Mutations in a minibinder designed against a Hint domain protein

The target was a Hedgehog/Intein (Hint) domain-containing protein from Paracoccaceae.

Target sequence: MTSNKVSAAQEKSVHHADEETTNGMSAGTVVLTLDGEIPVEHLNPGDRIITRDTGMAVLKAVHMRKITTRPYRISADRLGPGRPDVDTLVAPDQQILVRGLLARALFAKDQEMVPVSRLADGEYIAKCEEQTLRVYELEFDTPHVIYANGMEIASSVRQLAVAA

Starting minibinder sequence: NKKEEEELKELLYQLILIFRLFMKVMKDDPEMAKEHMEFLKENQNPKTEKEFEKVVKDLKKKFPEGFEKLQKKLKER

Modelled complex:
């Protein structure tokens, strides 16, 4: 019986503190797809998402949660030109790709995937006051790097947890 | 002209973020924070990527303990 398997999987997950990690893009964030830039809340399973790592991936699911949290705001252009192209809110555990001059300066690498919290300077990448927002996570067969308001971000913590 | 302005903006924005991250890890050492502020005043406005990289190299050389603290922050939760 499939429902019992799901319940057992949830109980195993309960022993992990990270089960309550908060990841995702806010409503209104636009994602780059083969059909152009589409607000994340308008994406559907089957949509073809442009990905940095593989070029394209087919969207399997969109997970929306309405949460009360302290999101991070990333000011336009602070990760590089057009990254993001507009001030952007992300959930507190969202991972962002850093590359170019900044990645070489901070990590001695050409690129590095970093939780937004570690990049926060308090002004240009800053934790906001508590607020209620809709956050969206995109699920694929494997983890991908997608374009959100021009920023390169990790597609989902759920995919990272599965890959681990 | 506009392309040139965007390139200079990128150098400035990324240097500011790096300086602010260094300041954040040095804030509990007032003498090091003061030395960092003096370094910042003397090393602003790189005009090229090579000048930017030199400023960052000099920053790491002058503040090796600050750089080590920043590396730990960037790796830790």

All structures, and all judgements of whether a mutation raised, lowered or preserved binding, were computed rather than measured.

The first variant changed glutamate 49 to aspartate, lysine 50 to glutamate and glutamate 76 to glycine, and its computed binding was essentially unaltered. The shorter Asp49, in the binder's third helix, still reached target Leu101, while position 50 had no lasting contact in either form. Gly76 lost a backbone hydrogen bond to target Arg118, which appeared dispensable. The starting design remained the running best.

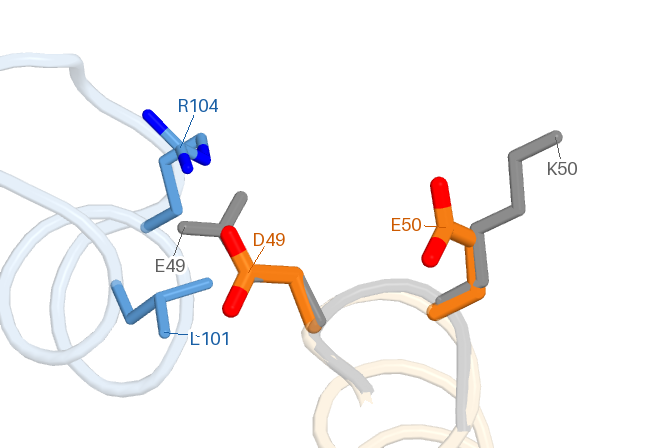
Glutamate 49 to aspartate and lysine 50 to glutamate near target Leu101 and Arg104, with old side chains gray, new ones orange and target residues blue. Here and below, any dashes link polar atoms that lie close in one sampled model; the text counts only contacts that most of the models share.

Changing tyrosine 13 to phenylalanine, together with glutamate 49 to aspartate, was predicted to hurt binding. In the first helix, Phe13 lay against target Asp77 and Arg78 just as tyrosine had, and Asp49 kept its contact with target Leu101. The contacts therefore did not explain the decline, although the earlier tolerance of Asp49 cast suspicion on Phe13. Neither mutation was kept.

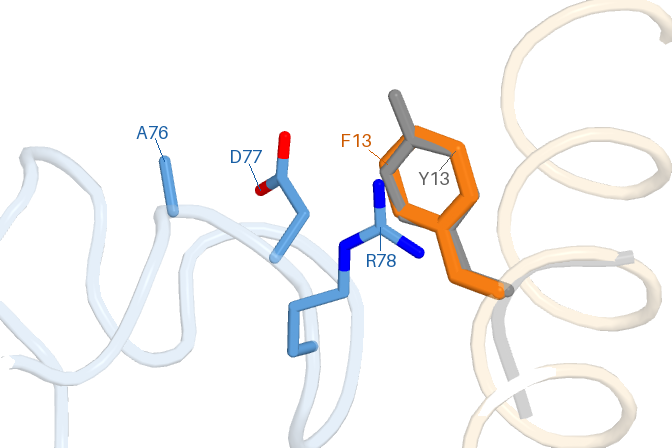
Tyrosine 13 to phenylalanine beside target Asp77 and Arg78.

Once leucine 17 to isoleucine, lysine 60 to arginine and lysine 75 to glutamate were introduced, the modelled interaction weakened sharply. Leu17 had nestled among target Leu102, Asp121 and Ile125, whereas Ile17 only grazed Arg78, Leu79 and Leu102. Arg60 preserved a hydrogen bond to the backbone of target Ala105, and Glu75 lost only a marginal contact. Isoleucine branches closer to the backbone than leucine and may have fitted poorly, disturbing other contacts along the first helix. The variant was discarded.

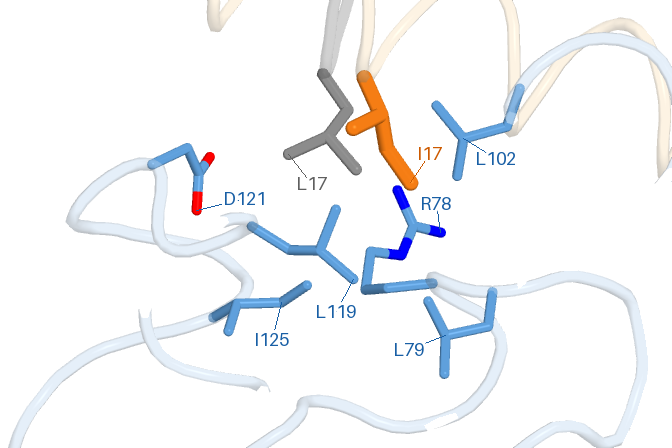
Leucine 17 to isoleucine among target Leu102, Asp121 and Ile125.

The variant combining isoleucine 16 to alanine, lysine 24 to serine and glutamate 76 to glycine emerged as a stronger predicted binder. Ala16 gave up contact with target Tyr124, and Ser24 rested against target Asp121 where lysine had hydrogen bonded to the backbone of Ala120. Gly76 again lost its bond to target Arg118. Meanwhile, binder Tyr13 moved from target Arg78 towards Gly80 and Pro81. Smaller side chains may have let the first helix settle differently, but no single mutation could be credited. All three were carried forward in the new running best.

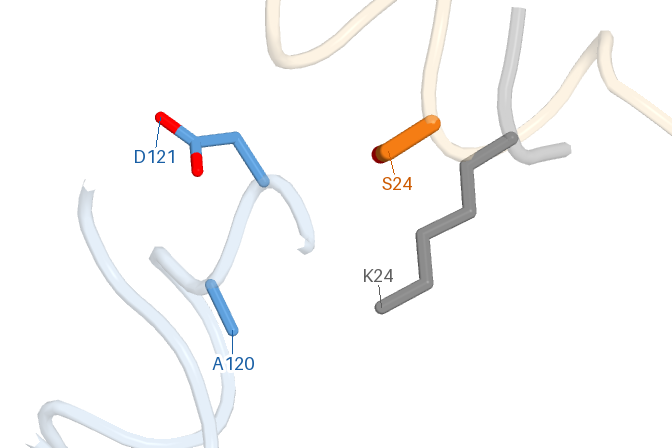
Lysine 24 to serine beside target Ala120 and Asp121.

Mutating tyrosine 13 to isoleucine and isoleucine 18 to leucine was expected to strengthen binding. Tyr13 had touched target Asp77, Gly80 and Pro81, while Ile13 lay along the loop from Arg78 to Pro81. Leu18 retained target Leu102 and also reached Leu106, and binder Arg20 gained a salt bridge to target Glu123. A compact aliphatic group plausibly suited the loop, and leucine the hydrophobic face of the target helix, though their contributions were not separated. This variant became the running best.

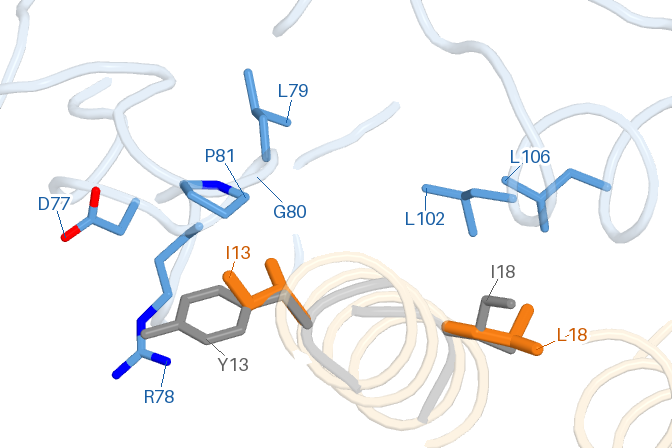
Tyrosine 13 to isoleucine and isoleucine 18 to leucine, with the target loop from Asp77 to Pro81, Leu102 and Leu106.

For glutamate 10 to aspartate, leucine 74 to valine and lysine 75 to arginine, the calculations indicated no appreciable change in binding. Asp10 preserved both the contact with target Pro81 and the salt bridge to Arg83. In the fourth helix, Val74 still met target Leu106 and Phe107. Arg75 added contacts with that same pair, perhaps offsetting backbone hydrogen bonds lost by binder Lys60 and Gln71. The running best was retained.

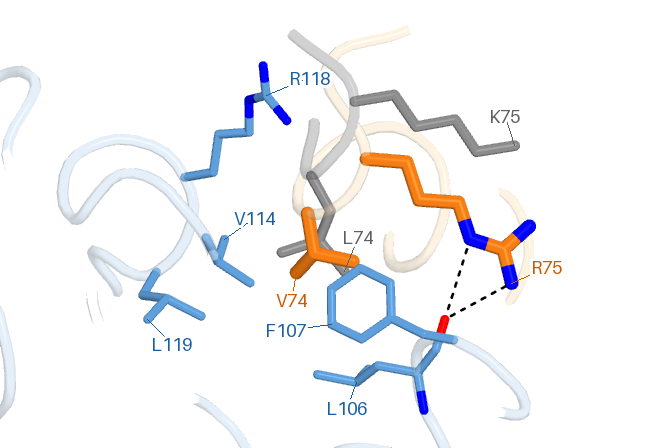
Leucine 74 to valine and lysine 75 to arginine near target Leu106, Phe107 and Arg118.

Leucine 18 to phenylalanine, paired with glutamate 53 to alanine, appeared in the model to impair binding. Phe18 added target Ala105 to the existing contacts with Leu102 and Leu106, while Ala53 lost only a glancing approach to target Leu101 and Arg104. Broader contact thus brought no advantage, possibly because the rigid ring crowded a space suited to leucine. The pair was not adopted.

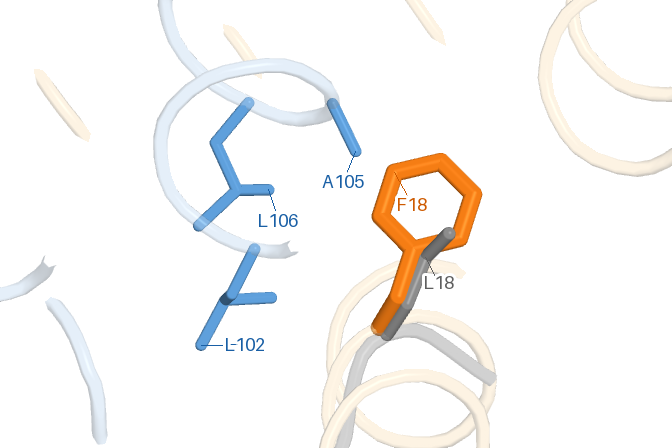
Leucine 18 to phenylalanine against target Leu102, Ala105 and Leu106.

With glutamate 10 to isoleucine, leucine 70 to alanine and leucine 74 to glutamate in place, the predicted interaction deteriorated severely. The binder could not be positioned reliably, so only the former contacts offered clues. Ile10 could not reproduce the salt bridge to target Arg83, Ala70 offered less surface to Leu106, and Glu74 put a charge where leucine had met Leu106 and Phe107. Any of these could have been costly, and none was kept.

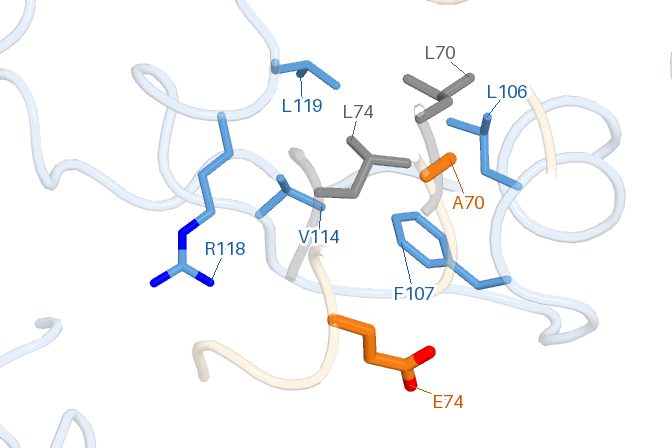
Leucine 74 to glutamate and leucine 70 to alanine, overlaid on the earlier design's pose near target Leu106 and Phe107.

The variant bearing leucine 11 to phenylalanine and glutamate 49 to aspartate was modelled as a weaker binder. Both original residues had touched target Leu101. Phe11 still did, but Asp49 no longer reached it consistently, and binder Leu15 and Val56 came into contact with it instead. The larger ring may have rearranged the packing around Leu101 unfavourably. The running best stood.

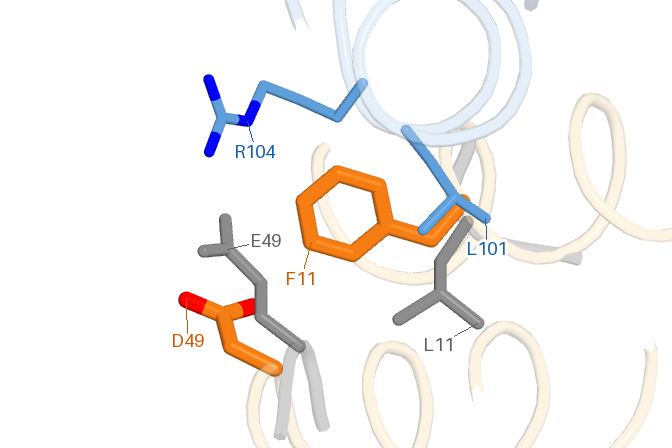
Leucine 11 to phenylalanine and glutamate 49 to aspartate near target Leu101 and Arg104.

Changing leucine 21 to methionine, phenylalanine 67 to methionine and leucine 70 to glutamate was expected to weaken binding greatly. No dependable arrangement of the complex emerged. Previously, Leu21 had contacted target Leu119, Phe67 had skimmed Ala105 and Leu106, and Leu70 had rested on Leu106. A carboxylate beside that nonpolar side chain was a plausible cause, though the methionines could also have contributed. These mutations were dropped.

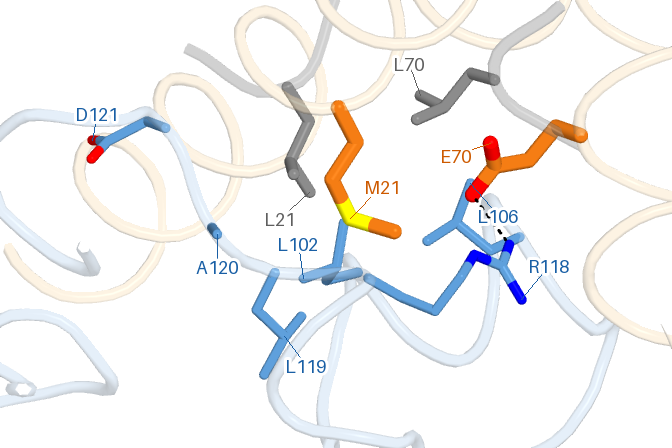
Leucine 21 to methionine and leucine 70 to glutamate near target Leu106 and Leu119.

Computed binding after asparagine 1 to serine, glutamate 53 to tyrosine and leucine 74 to valine was much as before. The binder's first residue stayed clear of the target. Tyr53 turned a marginal approach to target Leu101 and Arg104 into steady contact, without net benefit. Val74 again preserved contact with target Leu106 and Phe107, suggesting that a smaller hydrophobic residue sufficed there. The running best was unchanged.

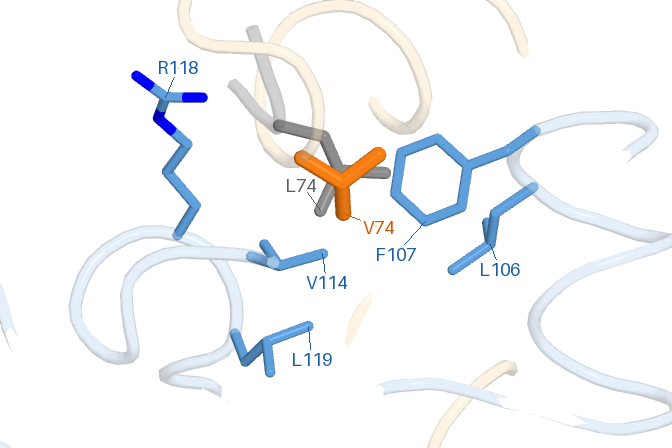
Leucine 74 to valine near target Leu106 and Phe107.

Glutamine 14 to histidine, phenylalanine 67 to tyrosine and leucine 74 to isoleucine together seemed neutral for predicted binding. Gln14 had hydrogen bonded to the target backbone at Arg99, Leu101 and Leu102, and His14 did so at Leu79 and Leu102. Either polar side chain could apparently satisfy exposed backbone groups here. Tyr67 made no persistent target contact, and Ile74 kept those of leucine. The variant did not displace the running best.

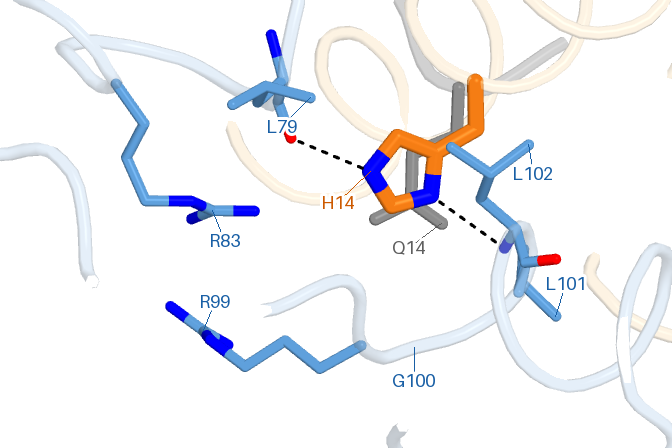
Glutamine 14 to histidine among target Leu79, Arg99, Leu101 and Leu102.

After alanine 16 to methionine and serine 24 to tryptophan were introduced, the modelled interaction persisted at about the same strength. Ala16 touched target Tyr124 in the running best, whereas Met16 only brushed it. Trp24 kept serine's contact with target Asp121 and extended to Gly122. Both positions therefore accommodated bulk, which argued against small size alone as the cause of the earlier improvement. Neither mutation was taken forward.

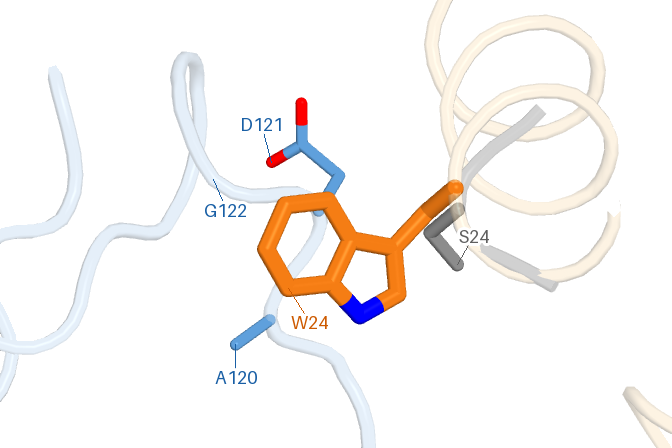
Serine 24 to tryptophan beside target Asp121 and Gly122.

The variant with glutamate 6 to isoleucine, lysine 9 to tryptophan and phenylalanine 67 to leucine was a poorer binder by prediction. Glu6 and Lys9 had lain just within reach of target Pro81, and Phe67 of Ala105 and Leu106, but none of the replacements engaged the target steadily. Binder Leu70 and Gln71 also lost their contacts with target Leu106, hinting that Phe67 helped position the fourth helix. The variant was set aside.

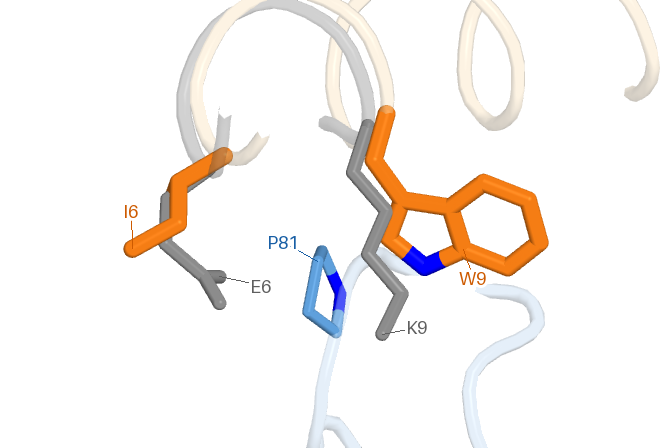
Lysine 9 to tryptophan and glutamate 6 to isoleucine near target Pro81.

The combination of glutamine 14 to isoleucine, phenylalanine 67 to tyrosine and lysine 73 to leucine was predicted to reduce binding drastically. The binder's placement became uncertain. Ile14 could not make glutamine's side-chain hydrogen bonds to the target backbone, nor could Leu73 replace lysine's bond to the backbone of target Ala120. Since Tyr67 had been tolerated earlier, these lost polar groups were the likelier cause. None of the mutations was retained.

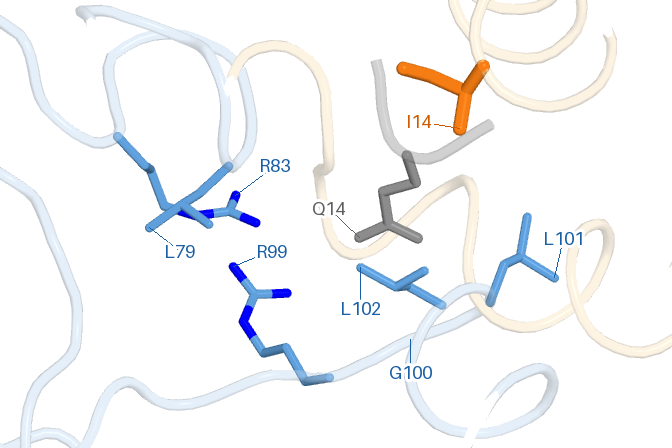
Glutamine 14 to isoleucine, overlaid on the earlier design's pose near target Arg99, Leu101 and Leu102.

Glutamate 6 to methionine with lysine 73 to arginine gave no clear shift in computed binding. Met6 made firmer contact with target Pro81 than glutamate had. Arg73 maintained the hydrogen bond to the backbone of target Ala120 and also lay against Arg118. A long hydrogen-bond donor of either kind seemed adequate there, and the running best was kept.

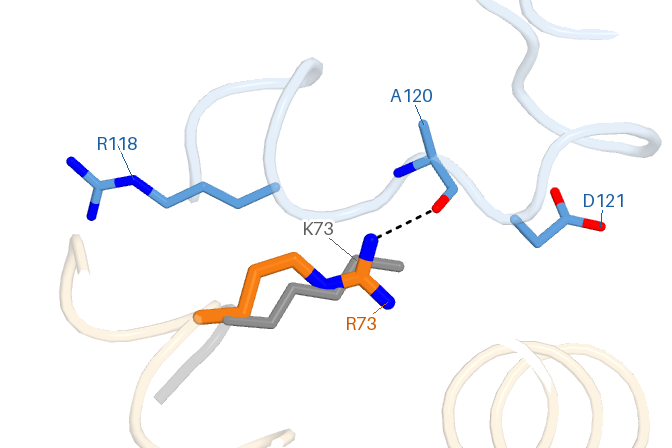
Lysine 73 to arginine near target Arg118 and Ala120.

Mutating leucine 18 to aspartate, phenylalanine 52 to tyrosine and glutamine 71 to methionine led to a steep fall in predicted binding. The complex could not be modelled with confidence. Asp18 brought a charge to a position that had faced target Leu102 and Leu106, where shedding water would be expensive. Tyr52 added a hydroxyl to a ring that had touched target Leu101, and Met71 lacked the amide that had bonded to the backbone of Leu106. Their effects could not be disentangled, and the variant was rejected.

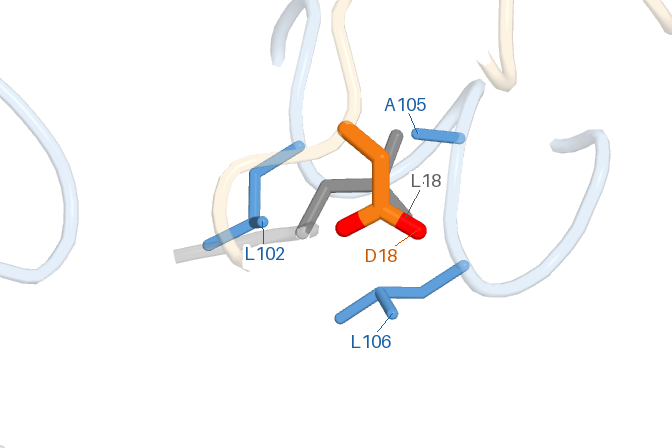
Leucine 18 to aspartate near target Leu102, Ala105 and Leu106.

The best design overall was thus the fifth variant, which carried Ile13, Ala16, Leu18, Ser24 and Gly76. Its interface was modelled confidently, and it was predicted to bind better than the starting design.

Final minibinder sequence: NKKEEEELKELLIQLALLFRLFMSVMKDDPEMAKEHMEFLKENQNPKTEKEFEKVVKDLKKKFPEGFEKLQKKLKGR

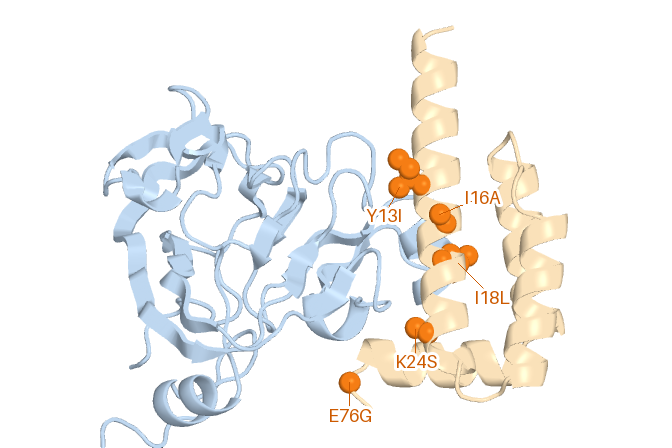
The whole final complex, with the target pale blue, the binder pale orange and side chains that differ from the start as orange spheres.

Taken together, the predictions favoured aliphatic side chains over the target's hydrophobic patch of Leu101, Leu102, Leu106, Phe107 and Leu119. The binder's first helix supplied leucines at positions 11, 17, 18 and 21, with Ile13 along the target loop from Arg78 to Pro81. The fourth helix supplied Leu70 and position 74, where leucine, valine and isoleucine all served.

Around this core, the models favoured glutamine or histidine at binder position 14 and lysine or arginine at 73 for hydrogen bonding to the target backbone. They also supported an acidic residue at 10 facing target Arg83, and Arg20 paired with target Asp121 and Glu123. Binder positions 16, 24 and 53 accepted larger side chains without predicted gain.

Because mutations were always combined, the cautions remained inferences. The predictions weighed most heavily against acidic residues at binder positions 18, 70 and 74, isoleucine at 17, and nonpolar replacements at 10, 14 and 73. Less strongly, they disfavoured phenylalanine at 11, 13 and 18, where an aliphatic side chain appeared the better match for this target.